Scientist: The target is an MmcQ/YjbR family DNA-binding protein from Bacteroidales: MNIEDVRYYALGLGDVTEDMFAENWLSFRVGGKWFLLVWLESPEPRVAVKLPPEVGLELRERYPGVQPAYHMNKSHWNDLYLERLGDGFIREQIARSYRLVSDSLPKRGNRENGKGRT

The starting nanobody, numbered sequentially, is: QVQLQESGGGLVQAGGSLRLSCAASGSTSRILSMGWYRQAPGKEREFVAGILGKVYTFYADSVKGRFTISRDNDTVYLQMNSLKPEDTAVYYCAASLARRSSRSLRVDYWGQGTQVTVSS

Predicted complex (target, then binder):
């Protein structure tokens, strides 16, 4: 996967917005919160995703293409090196990040209906 | 809100080279990508080359190895080598902003176009 393939996949996950910040970062948000970041000046194509710390630790031990995020909080943010990893694995980690962030959002329209809805 | 101005088009013999330039002006701080499209007579406008940010380049298969895109601030360049008569077209500069909420790929701003004519 190249960066354009990542953009296409991320924008298809639902309620995703893409925007730039600091003139050299591309961000992807769900519910206004980041789940995927791209440094636009990286010497090697990589994307940063948010993972549970224990998942991030396990993946970094198994995959040389998964490393602590260079520019972000290292406990949750991990860099995926696109040329070192399979396409299916990259999609899986992006989807996992999306779900992690999406599940942390205040639930729309369910505050009156509460129980049994997530 | 963004204006794009192409230059560098002209007439060249097959096997020759041209370098196109496109300068962006106006509200340029939100430009995520710049690139080039072309339209030959009787054909639809087609993607030629693009650059996302400053380093991520993409090319149509028909131009790989012959064309090189680069970007310096708000100016994008297309170096066209080993030109063929089939490269004859109007070349359009394109720019896209980052604000997307769908998979729809679109160009937000177009230049006026510059003619490239490759004679056999």
């Amino acid at each position: 996967m190249n960066i354009e393939d990542v953009r296409y996949y991320a924008l298809g996950l639902g309620d995703v917005t893409e925007d730039m910040f600091a003139e050299n970062w591309l961000s992807f948000r769900v519910g206004g919160k980041w789940f995927l970041l791209v440094w636009l000046e990286s010497p090697e194509p990589r994307v940063a995703v948010k993972l549970p710390p224990e998942v991030g630790l396990e993946l970094r031990e198994r995959y040389p293409g998964v490393q602590p995020a260079y520019h972000m909080n290292k406990s949750h943010w991990n860099d995926l090196y696109l040329e070192r990893l399979g396409d299916g694995f990259i999609r899986e980690q992006i989807a996992r990040s999306y779900r992690l962030v999406s599940d942390s959002l205040p639930k729309r329209g369910n505050r009156e209906n509460g129980k049994g809805r997530t | 809100q963004v204006q794009l101005q192409e230059s560098g088009g002209g007439l060249v013999q097959a096997g020759g080279s041209l370098r196109l330039s496109c300068a962006a002006s106006g509200s340029t701080s939100r430009i995520l990508s710049m690139g080039w499209y072309r339209q030959a007579p009787g054909k639809e406008r087609e993607f030629v080359a693009g650059i996302l940010g400053k380093v991520y380049t993409f090319y149509a298969d028909s131009v790989k190895g012959r064309f090189t895109i680069s970007r310096d601030n708000d100016t994008v360049y297309l170096q066209m080598n080993s030109l063929k008569p089939e490269d004859t077209a109007v070349y359009y500069c394109a720019a896209s902003l980052a604000r997307r909420s769908s998979r729809s790929l679109r160009v937000d701003y177009w230049g006026q176009g510059t003619q490239v004519t490759v004679s056999s």

Colleague: Every structure and every effect on binding here is computed, not measured.

Scientist: Would p.Ser29Arg outcompete the starting design?

Colleague: Plausibly not; they are predicted to be evenly matched. In CDR1, Ser29 grazes the target's Met20, while arginine forms a salt bridge with its Glu23. That pairing may be too exposed to add much, and the start remains the working design.

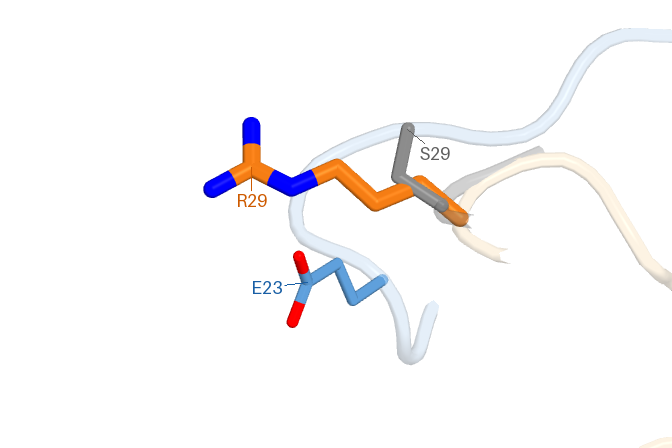
p.Ser29Arg near target Glu23, with the old side chain gray, the new one orange and target residues blue. Throughout, dashed lines are the polar contacts of just the one model drawn; the text follows the consensus of the predictions, so the two can differ.

Scientist: What does p.Arg30Tyr/p.Gly53Ile/p.Ser101Trp do to binding?

Colleague: It is predicted to impair it severely. The original residues, spread across the three CDRs, only skim the target. Their replacements leave no reliable pose, so contacts cannot tell us which is responsible.

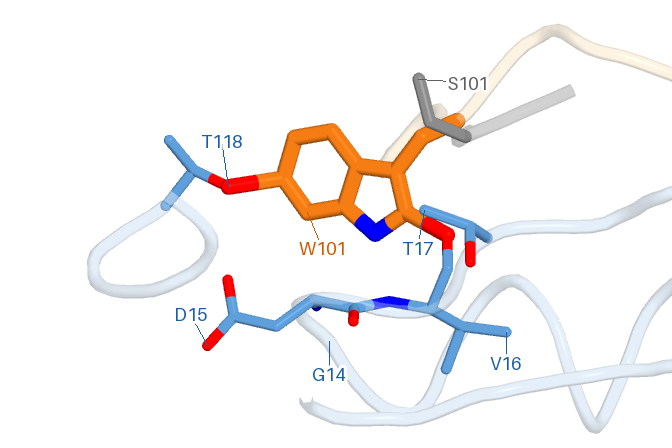
p.Ser101Trp with target Gly14, Asp15, Val16, Thr17 and Thr118.

Scientist: Does p.Phe58Met do anything at all?

Colleague: Not really; it is predicted to be neutral. Both side chains at this CDR2 position rest against the target's Glu4, suggesting that a flexible hydrophobic chain can stand in for the ring. Phe58 stays.

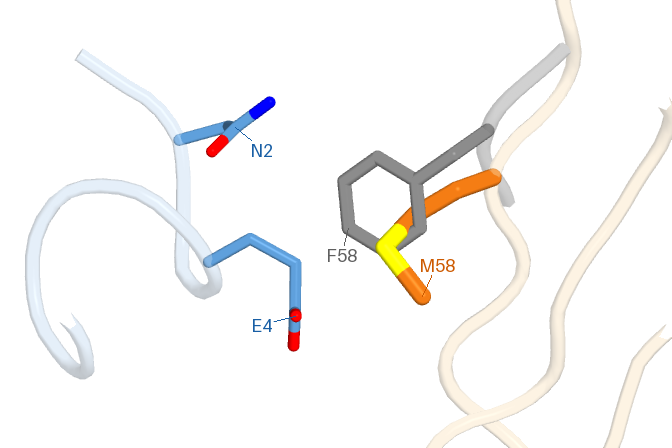
p.Phe58Met beside target Asn2 and Glu4.

Scientist: How does p.Ser104Thr rank against the working design?

Colleague: The variant is predicted to be stronger and becomes the working design. Neither residue at this CDR3 position steadily touches the target, but the binder's Ser96 gains a hydrogen bond to target Arg7, and its Arg106 a backbone hydrogen bond with target Tyr8. Threonine's branching may help shape the loop.

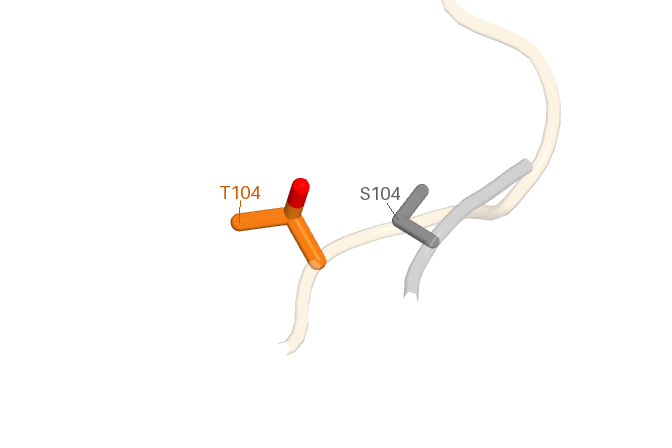
p.Ser104Thr, with no target residue close enough to draw.

Scientist: Does p.Ser33Ile bind more tightly or more loosely?

Colleague: Much more loosely, by prediction. Isoleucine turns a faint CDR1 contact with the target's Arg7 into real packing, but the newly gained hydrogen bonds of binder Ser96 and Arg106 disappear. It may crowd that polar arrangement.

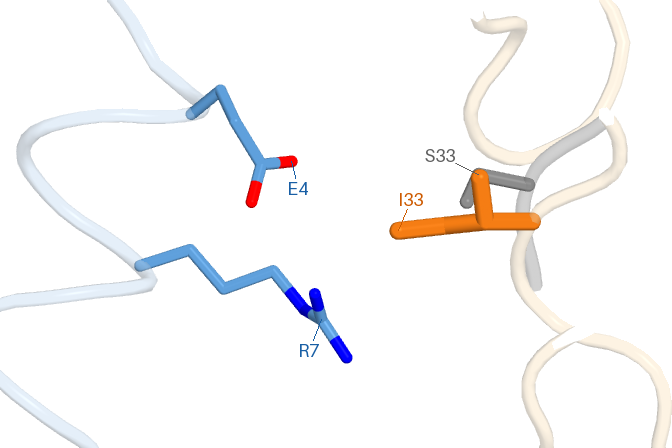
p.Ser33Ile beside target Glu4 and Arg7.

Scientist: Would p.Val55Ile/p.Tyr56Leu/p.Arg100Lys be worth keeping?

Colleague: No, predicted binding drops sharply. In CDR2, Ile55 adds contact with the target's Asn24, but Leu56 loses tyrosine's hydrogen bond to the target's Ile3 backbone and its packing against Leu40. CDR3 position 100 stays peripheral. Losing the tyrosine is a plausible cause, though it isn't isolated.

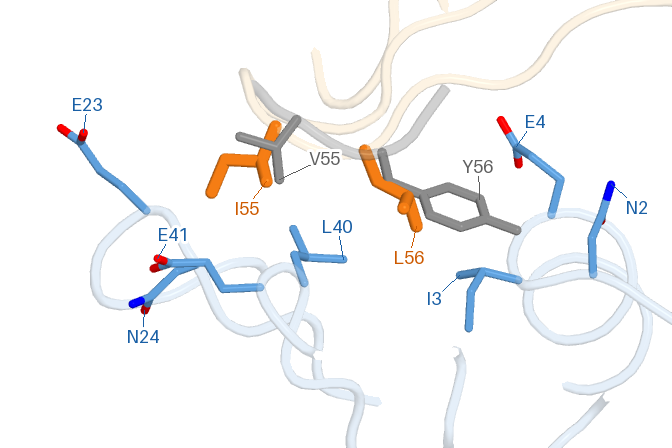
p.Val55Ile/p.Tyr56Leu with target Ile3, Asn24, Leu40 and Glu41.

Scientist: Would p.Ser33Ile/p.Tyr56Phe/p.Leu97Arg outcompete the working design?

Colleague: No, it is predicted to lose. Ile33 again meets the target's Arg7, which CDR3's Arg97 merely brushes. Phe56 still lies against target Ile3 and Leu40 but lacks the hydrogen-bonding hydroxyl. The pose shifts too, so blame is hard to assign.

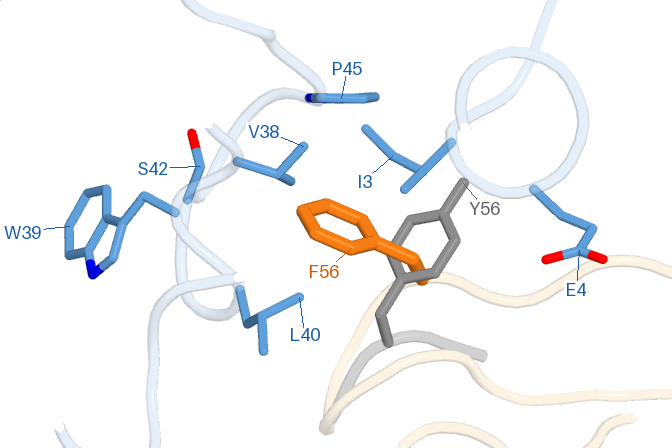
p.Tyr56Phe among target Ile3, Trp39, Leu40 and Pro45.

Scientist: Explain what p.Lys54Arg/p.Phe58Tyr/p.Ala98Ile does.

Colleague: It enhances predicted binding, and all three substitutions enter the working design. Tyr58 covers the target's Asn2 as well as Glu4, and CDR3's Ile98 settles against its Glu18, which alanine hardly reached. CDR2 position 54 remains marginal. Broader packing may explain the gain, but no substitution earns the credit alone.

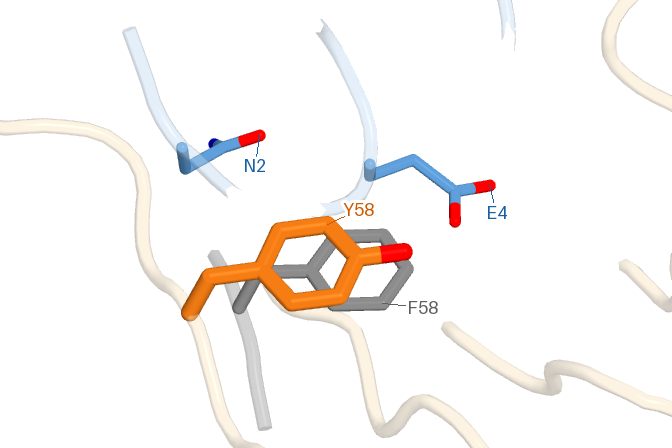
p.Phe58Tyr beside target Asn2 and Glu4.

Scientist: Does p.Tyr58Asp have any effect?

Colleague: Yes, it is predicted to weaken binding greatly. Aspartate hydrogen-bonds to the target's Asn2 but gives up the ring's packing, and the binder's Leu52 and Val55 leave target Leu40. A short, negative side chain probably suits the neighborhood of Glu4 poorly.

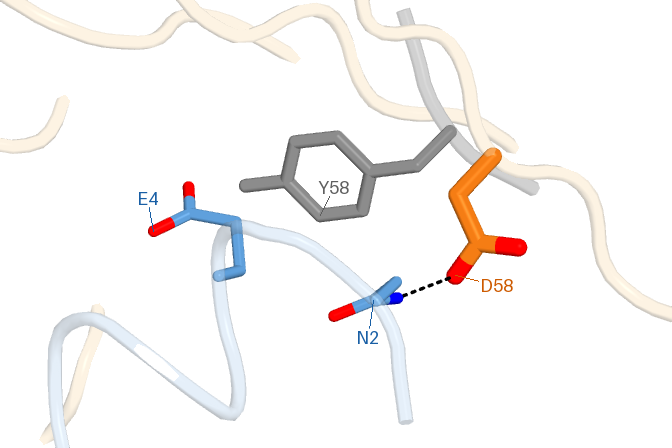
p.Tyr58Asp beside target Asn2 and Glu4.

Scientist: Which is stronger, p.Tyr58Arg/p.Ile98Gly/p.Thr104Ser or the working design?

Colleague: The working design, by a wide predicted margin. Arg58 forms a salt bridge with the target's Glu4 but leaves Asn2, Gly98 gives up the packing on target Glu18, and Ser104 undoes an earlier gain. The charge pair apparently cannot compensate.

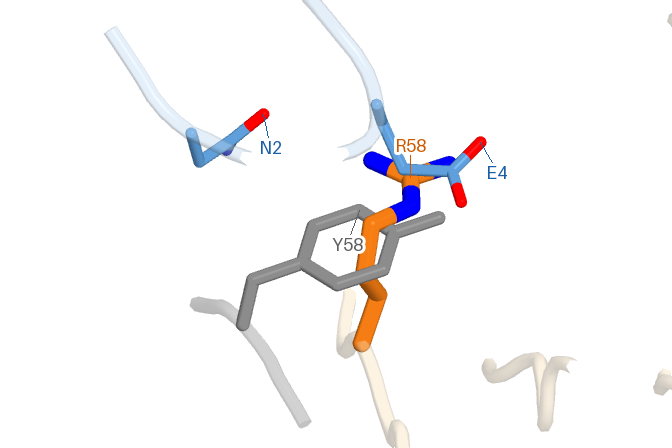
p.Tyr58Arg beside target Asn2 and Glu4.

Scientist: Is binding tighter or looser with p.Leu52Phe/p.Ser96Gln/p.Arg106Ile?

Colleague: Far looser in the prediction, with no dependable pose. CDR2's Leu52 had lain against the target's Ile3 and Leu40. In CDR3, Ser96 had hydrogen-bonded to target Arg7 and Tyr8, and Arg106 had paired with Asp5. Disturbing nonpolar and polar anchors together may be too much.

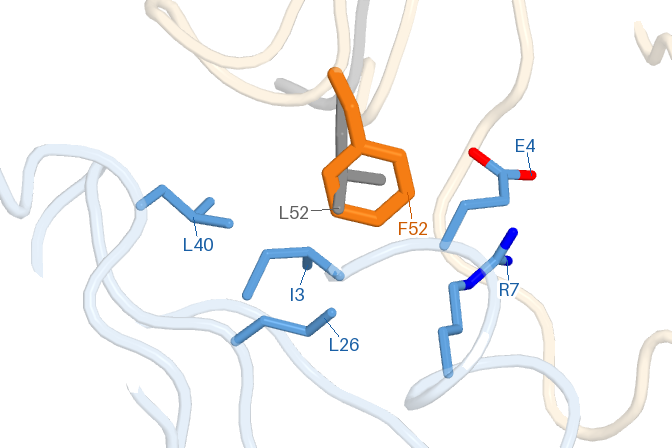
p.Leu52Phe with target Ile3, Glu4, Arg7, Leu26 and Leu40.

Scientist: Is p.Leu52Asn/p.Val55Ile/p.Tyr56Leu worth adopting?

Colleague: No, predicted binding declines steeply. Asn52 gains a hydrogen bond to the target's Glu4, but it and Ile55 both lose target Leu40, while Leu56 loses Ile3. CDR2 probably needs a closer hydrophobic fit here.

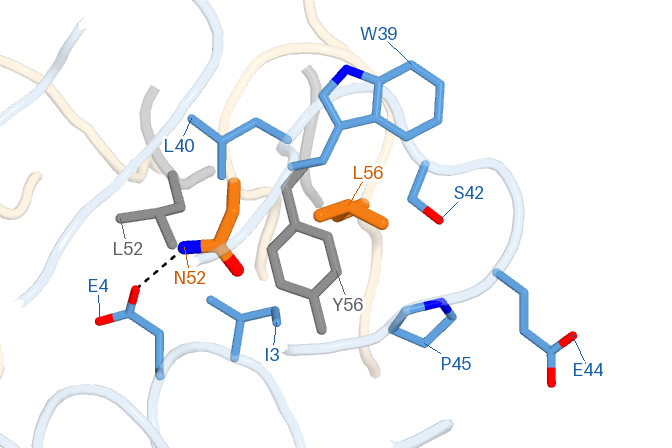
p.Leu52Asn/p.Tyr56Leu with target Ile3, Glu4, Leu40 and Pro45.

Scientist: Could p.Leu32Phe/p.Gly53Ala/p.Tyr58Arg outcompete the working design?

Colleague: No, it is predicted to lose badly. CDR1's Phe32 keeps leucine's contacts with target Arg7, Met20 and Leu26 and reaches Leu40, which the binder's Leu52 and Tyr56 lose. Ala53 makes only light contact, and Arg58 lies where tyrosine did. The larger Phe32 may displace its neighbors, though it isn't tested alone.

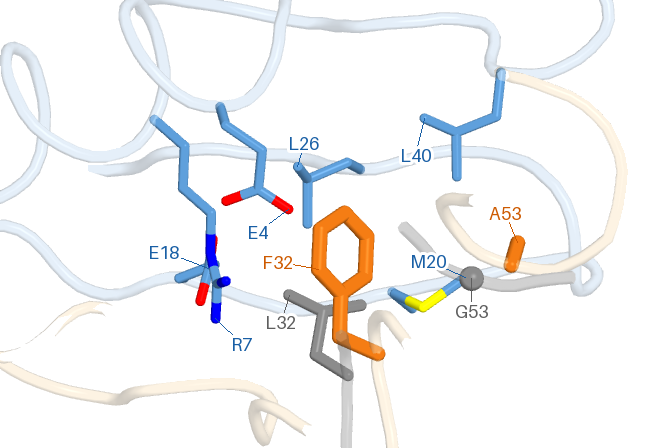
p.Leu32Phe/p.Gly53Ala with target Arg7, Met20, Leu26 and Leu40.

Scientist: What does p.Ser33Ile/p.Ser96Ala/p.Ser102Gly do to binding?

Colleague: It is predicted to enhance it, and this becomes the working design. Position 33 trades a hydrogen bond to the target's Glu4 for packing against Arg7. Ala96 gives up serine's hydrogen bonds, and CDR3's Gly102 makes no steady contact. Elsewhere, binder Leu52, Ile98 and Thr104 gain target Leu26, Met20 and Leu11, respectively. Ile33 hurt on its own earlier, so alanine may now accommodate it, although the other intervening substitutions could matter too.

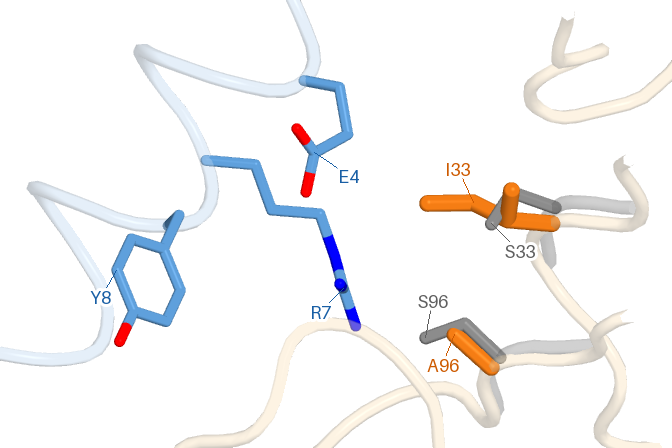
p.Ser33Ile/p.Ser96Ala with target Glu4, Arg7 and Tyr8.

Scientist: Does p.Ile33Trp/p.Leu52Ile/p.Leu97Phe change anything?

Colleague: Yes, it greatly weakens predicted binding. Trp33 loses the packing against the target's Arg7, and position 97 loses its backbone hydrogen bond to the same residue. Ile52 shifts from target Leu26 toward Ile3 and Glu4. The aromatic rings may be too bulky around Arg7.

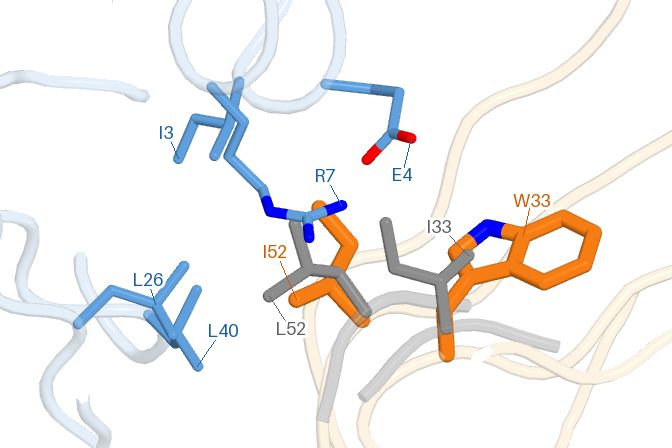
p.Ile33Trp/p.Leu52Ile with target Ile3, Glu4, Arg7, Leu26 and Leu40.

Scientist: Rank p.Tyr58Leu/p.Ala96Ile/p.Ile98Thr against the working design.

Colleague: The working design is predicted to be far stronger. Leu58 loses the target's Glu4, and Thr98 keeps target Glu18 but loses Asp19 and Met20. Ile96 adds no packing, while binder Ile33 comes off target Arg7. Thinner coverage and crowding at position 96 could both contribute.

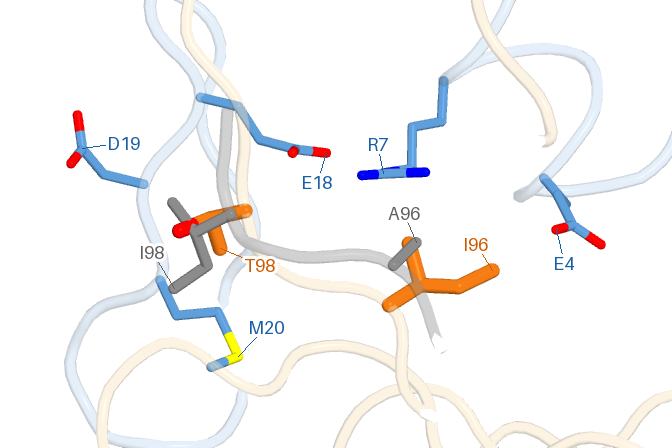
p.Ala96Ile/p.Ile98Thr with target Glu4, Arg7, Glu18, Asp19 and Met20.

Scientist: Does p.Ile33Pro/p.Leu52Tyr/p.Leu105Ile tighten or loosen binding?

Colleague: It is expected to loosen it greatly. Pro33 scarcely reaches the target's Arg7. Tyr52 spreads over target Ile3, Glu4 and Arg7 but leaves Leu26, and CDR3 position 105 stays marginal. Binder Arg99 and Thr104 also lose target Leu11, so the ring's wider reach may come at the expense of overall fit.

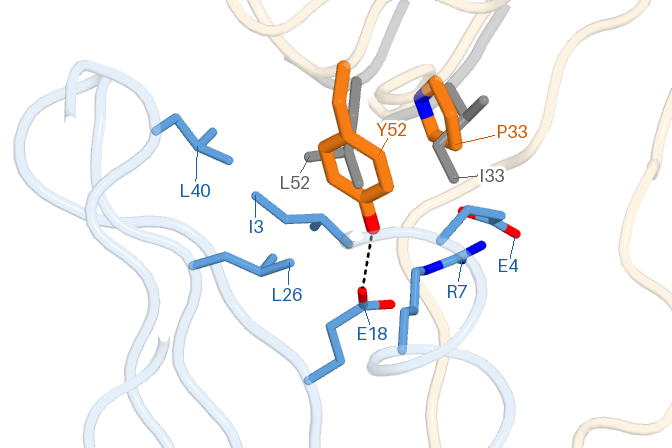
p.Ile33Pro/p.Leu52Tyr with target Ile3, Glu4, Arg7, Leu26 and Leu40.

Scientist: Would p.Leu52Ile alone be worth keeping?

Colleague: Not especially; predicted binding barely changes, so leucine stays. Isoleucine holds the target's Leu40 and exchanges Leu26 for Ile3 and Glu4. This suggests that the earlier loss with Ile52 involved its companions, Trp33 or Phe97.

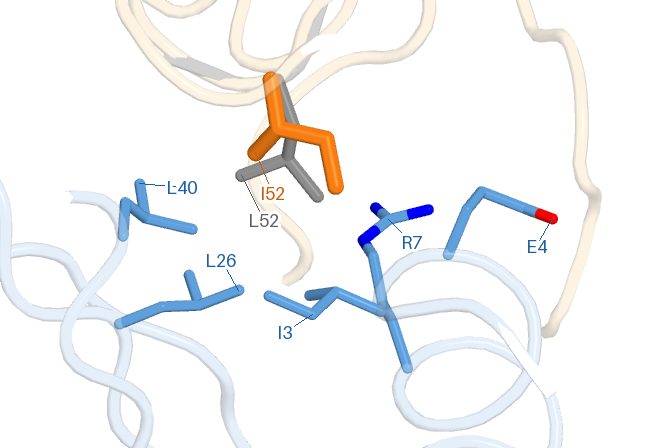
p.Leu52Ile with target Ile3, Glu4, Arg7, Leu26 and Leu40.

Scientist: Would p.Leu32Asp outcompete the working design?

Colleague: No, it is predicted to lose heavily, and no credible pose emerges. Leucine nestles against the target's Arg7, Met20 and Leu26. Aspartate would put a charge in that largely nonpolar spot, a cost that Arg7 apparently cannot offset.

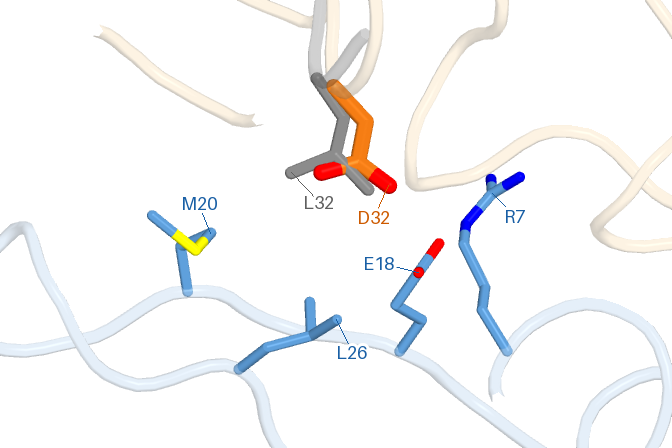
p.Leu32Asp, laid onto the earlier design's pose, with target Arg7, Glu18, Met20 and Leu26.

Scientist: Which design is best overall?

Colleague: The one carrying p.Ser33Ile/p.Lys54Arg/p.Phe58Tyr/p.Ser96Ala/p.Ala98Ile/p.Ser102Gly/p.Ser104Thr. It has a confidently modelled interface and is predicted to bind far better than the start.

Its sequence is: QVQLQESGGGLVQAGGSLRLSCAASGSTSRILIMGWYRQAPGKEREFVAGILGRVYTYYADSVKGRFTISRDNDTVYLQMNSLKPEDTAVYYCAAALIRRSGRTLRVDYWGQGTQVTVSS

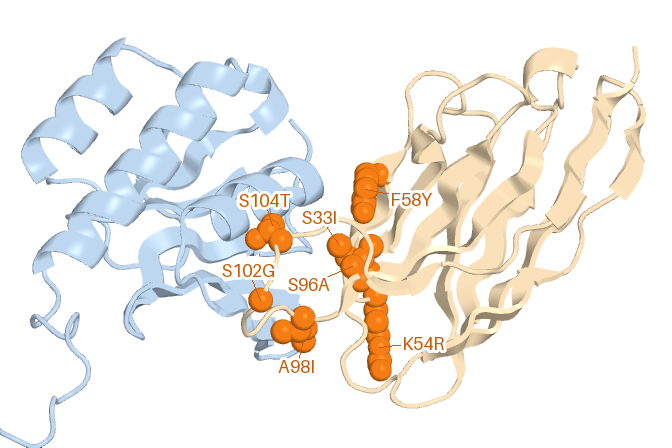
The final complex, with the target pale blue, the binder pale orange and side chains that differ from the start as orange spheres.

Scientist: What does this target want from a binder?

Colleague: The predictions favor medium-sized aliphatic side chains at the center: binder Leu32, Leu52 (or isoleucine) and Val55 over the target's Met20, Leu26 and Leu40. Binder Ile33 suits target Arg7 in a design with a small residue at 96. They also favor binder Tyr56, which hydrogen-bonds to the target's Ile3 backbone, and a large uncharged residue such as Tyr58 over target Asn2 and Glu4.

In CDR3, the favored arrangement has Ile98 along the target's Glu18 to Met20, backbone hydrogen bonds from positions 97 and 99 to target Arg7 and Glu18, Thr104 against target Tyr8 and Leu11, and Arg106 paired with target Glu4 and Asp5.

The predictions argue against aspartate at binder positions 32 or 58. Less certainly, since these came in combinations, they disfavor aromatic rings at 32, 33 or 52, larger residues at 96, and replacing Tyr56 or Ile98. A new salt bridge or hydrogen bond is unlikely to pay if it costs the surrounding packing.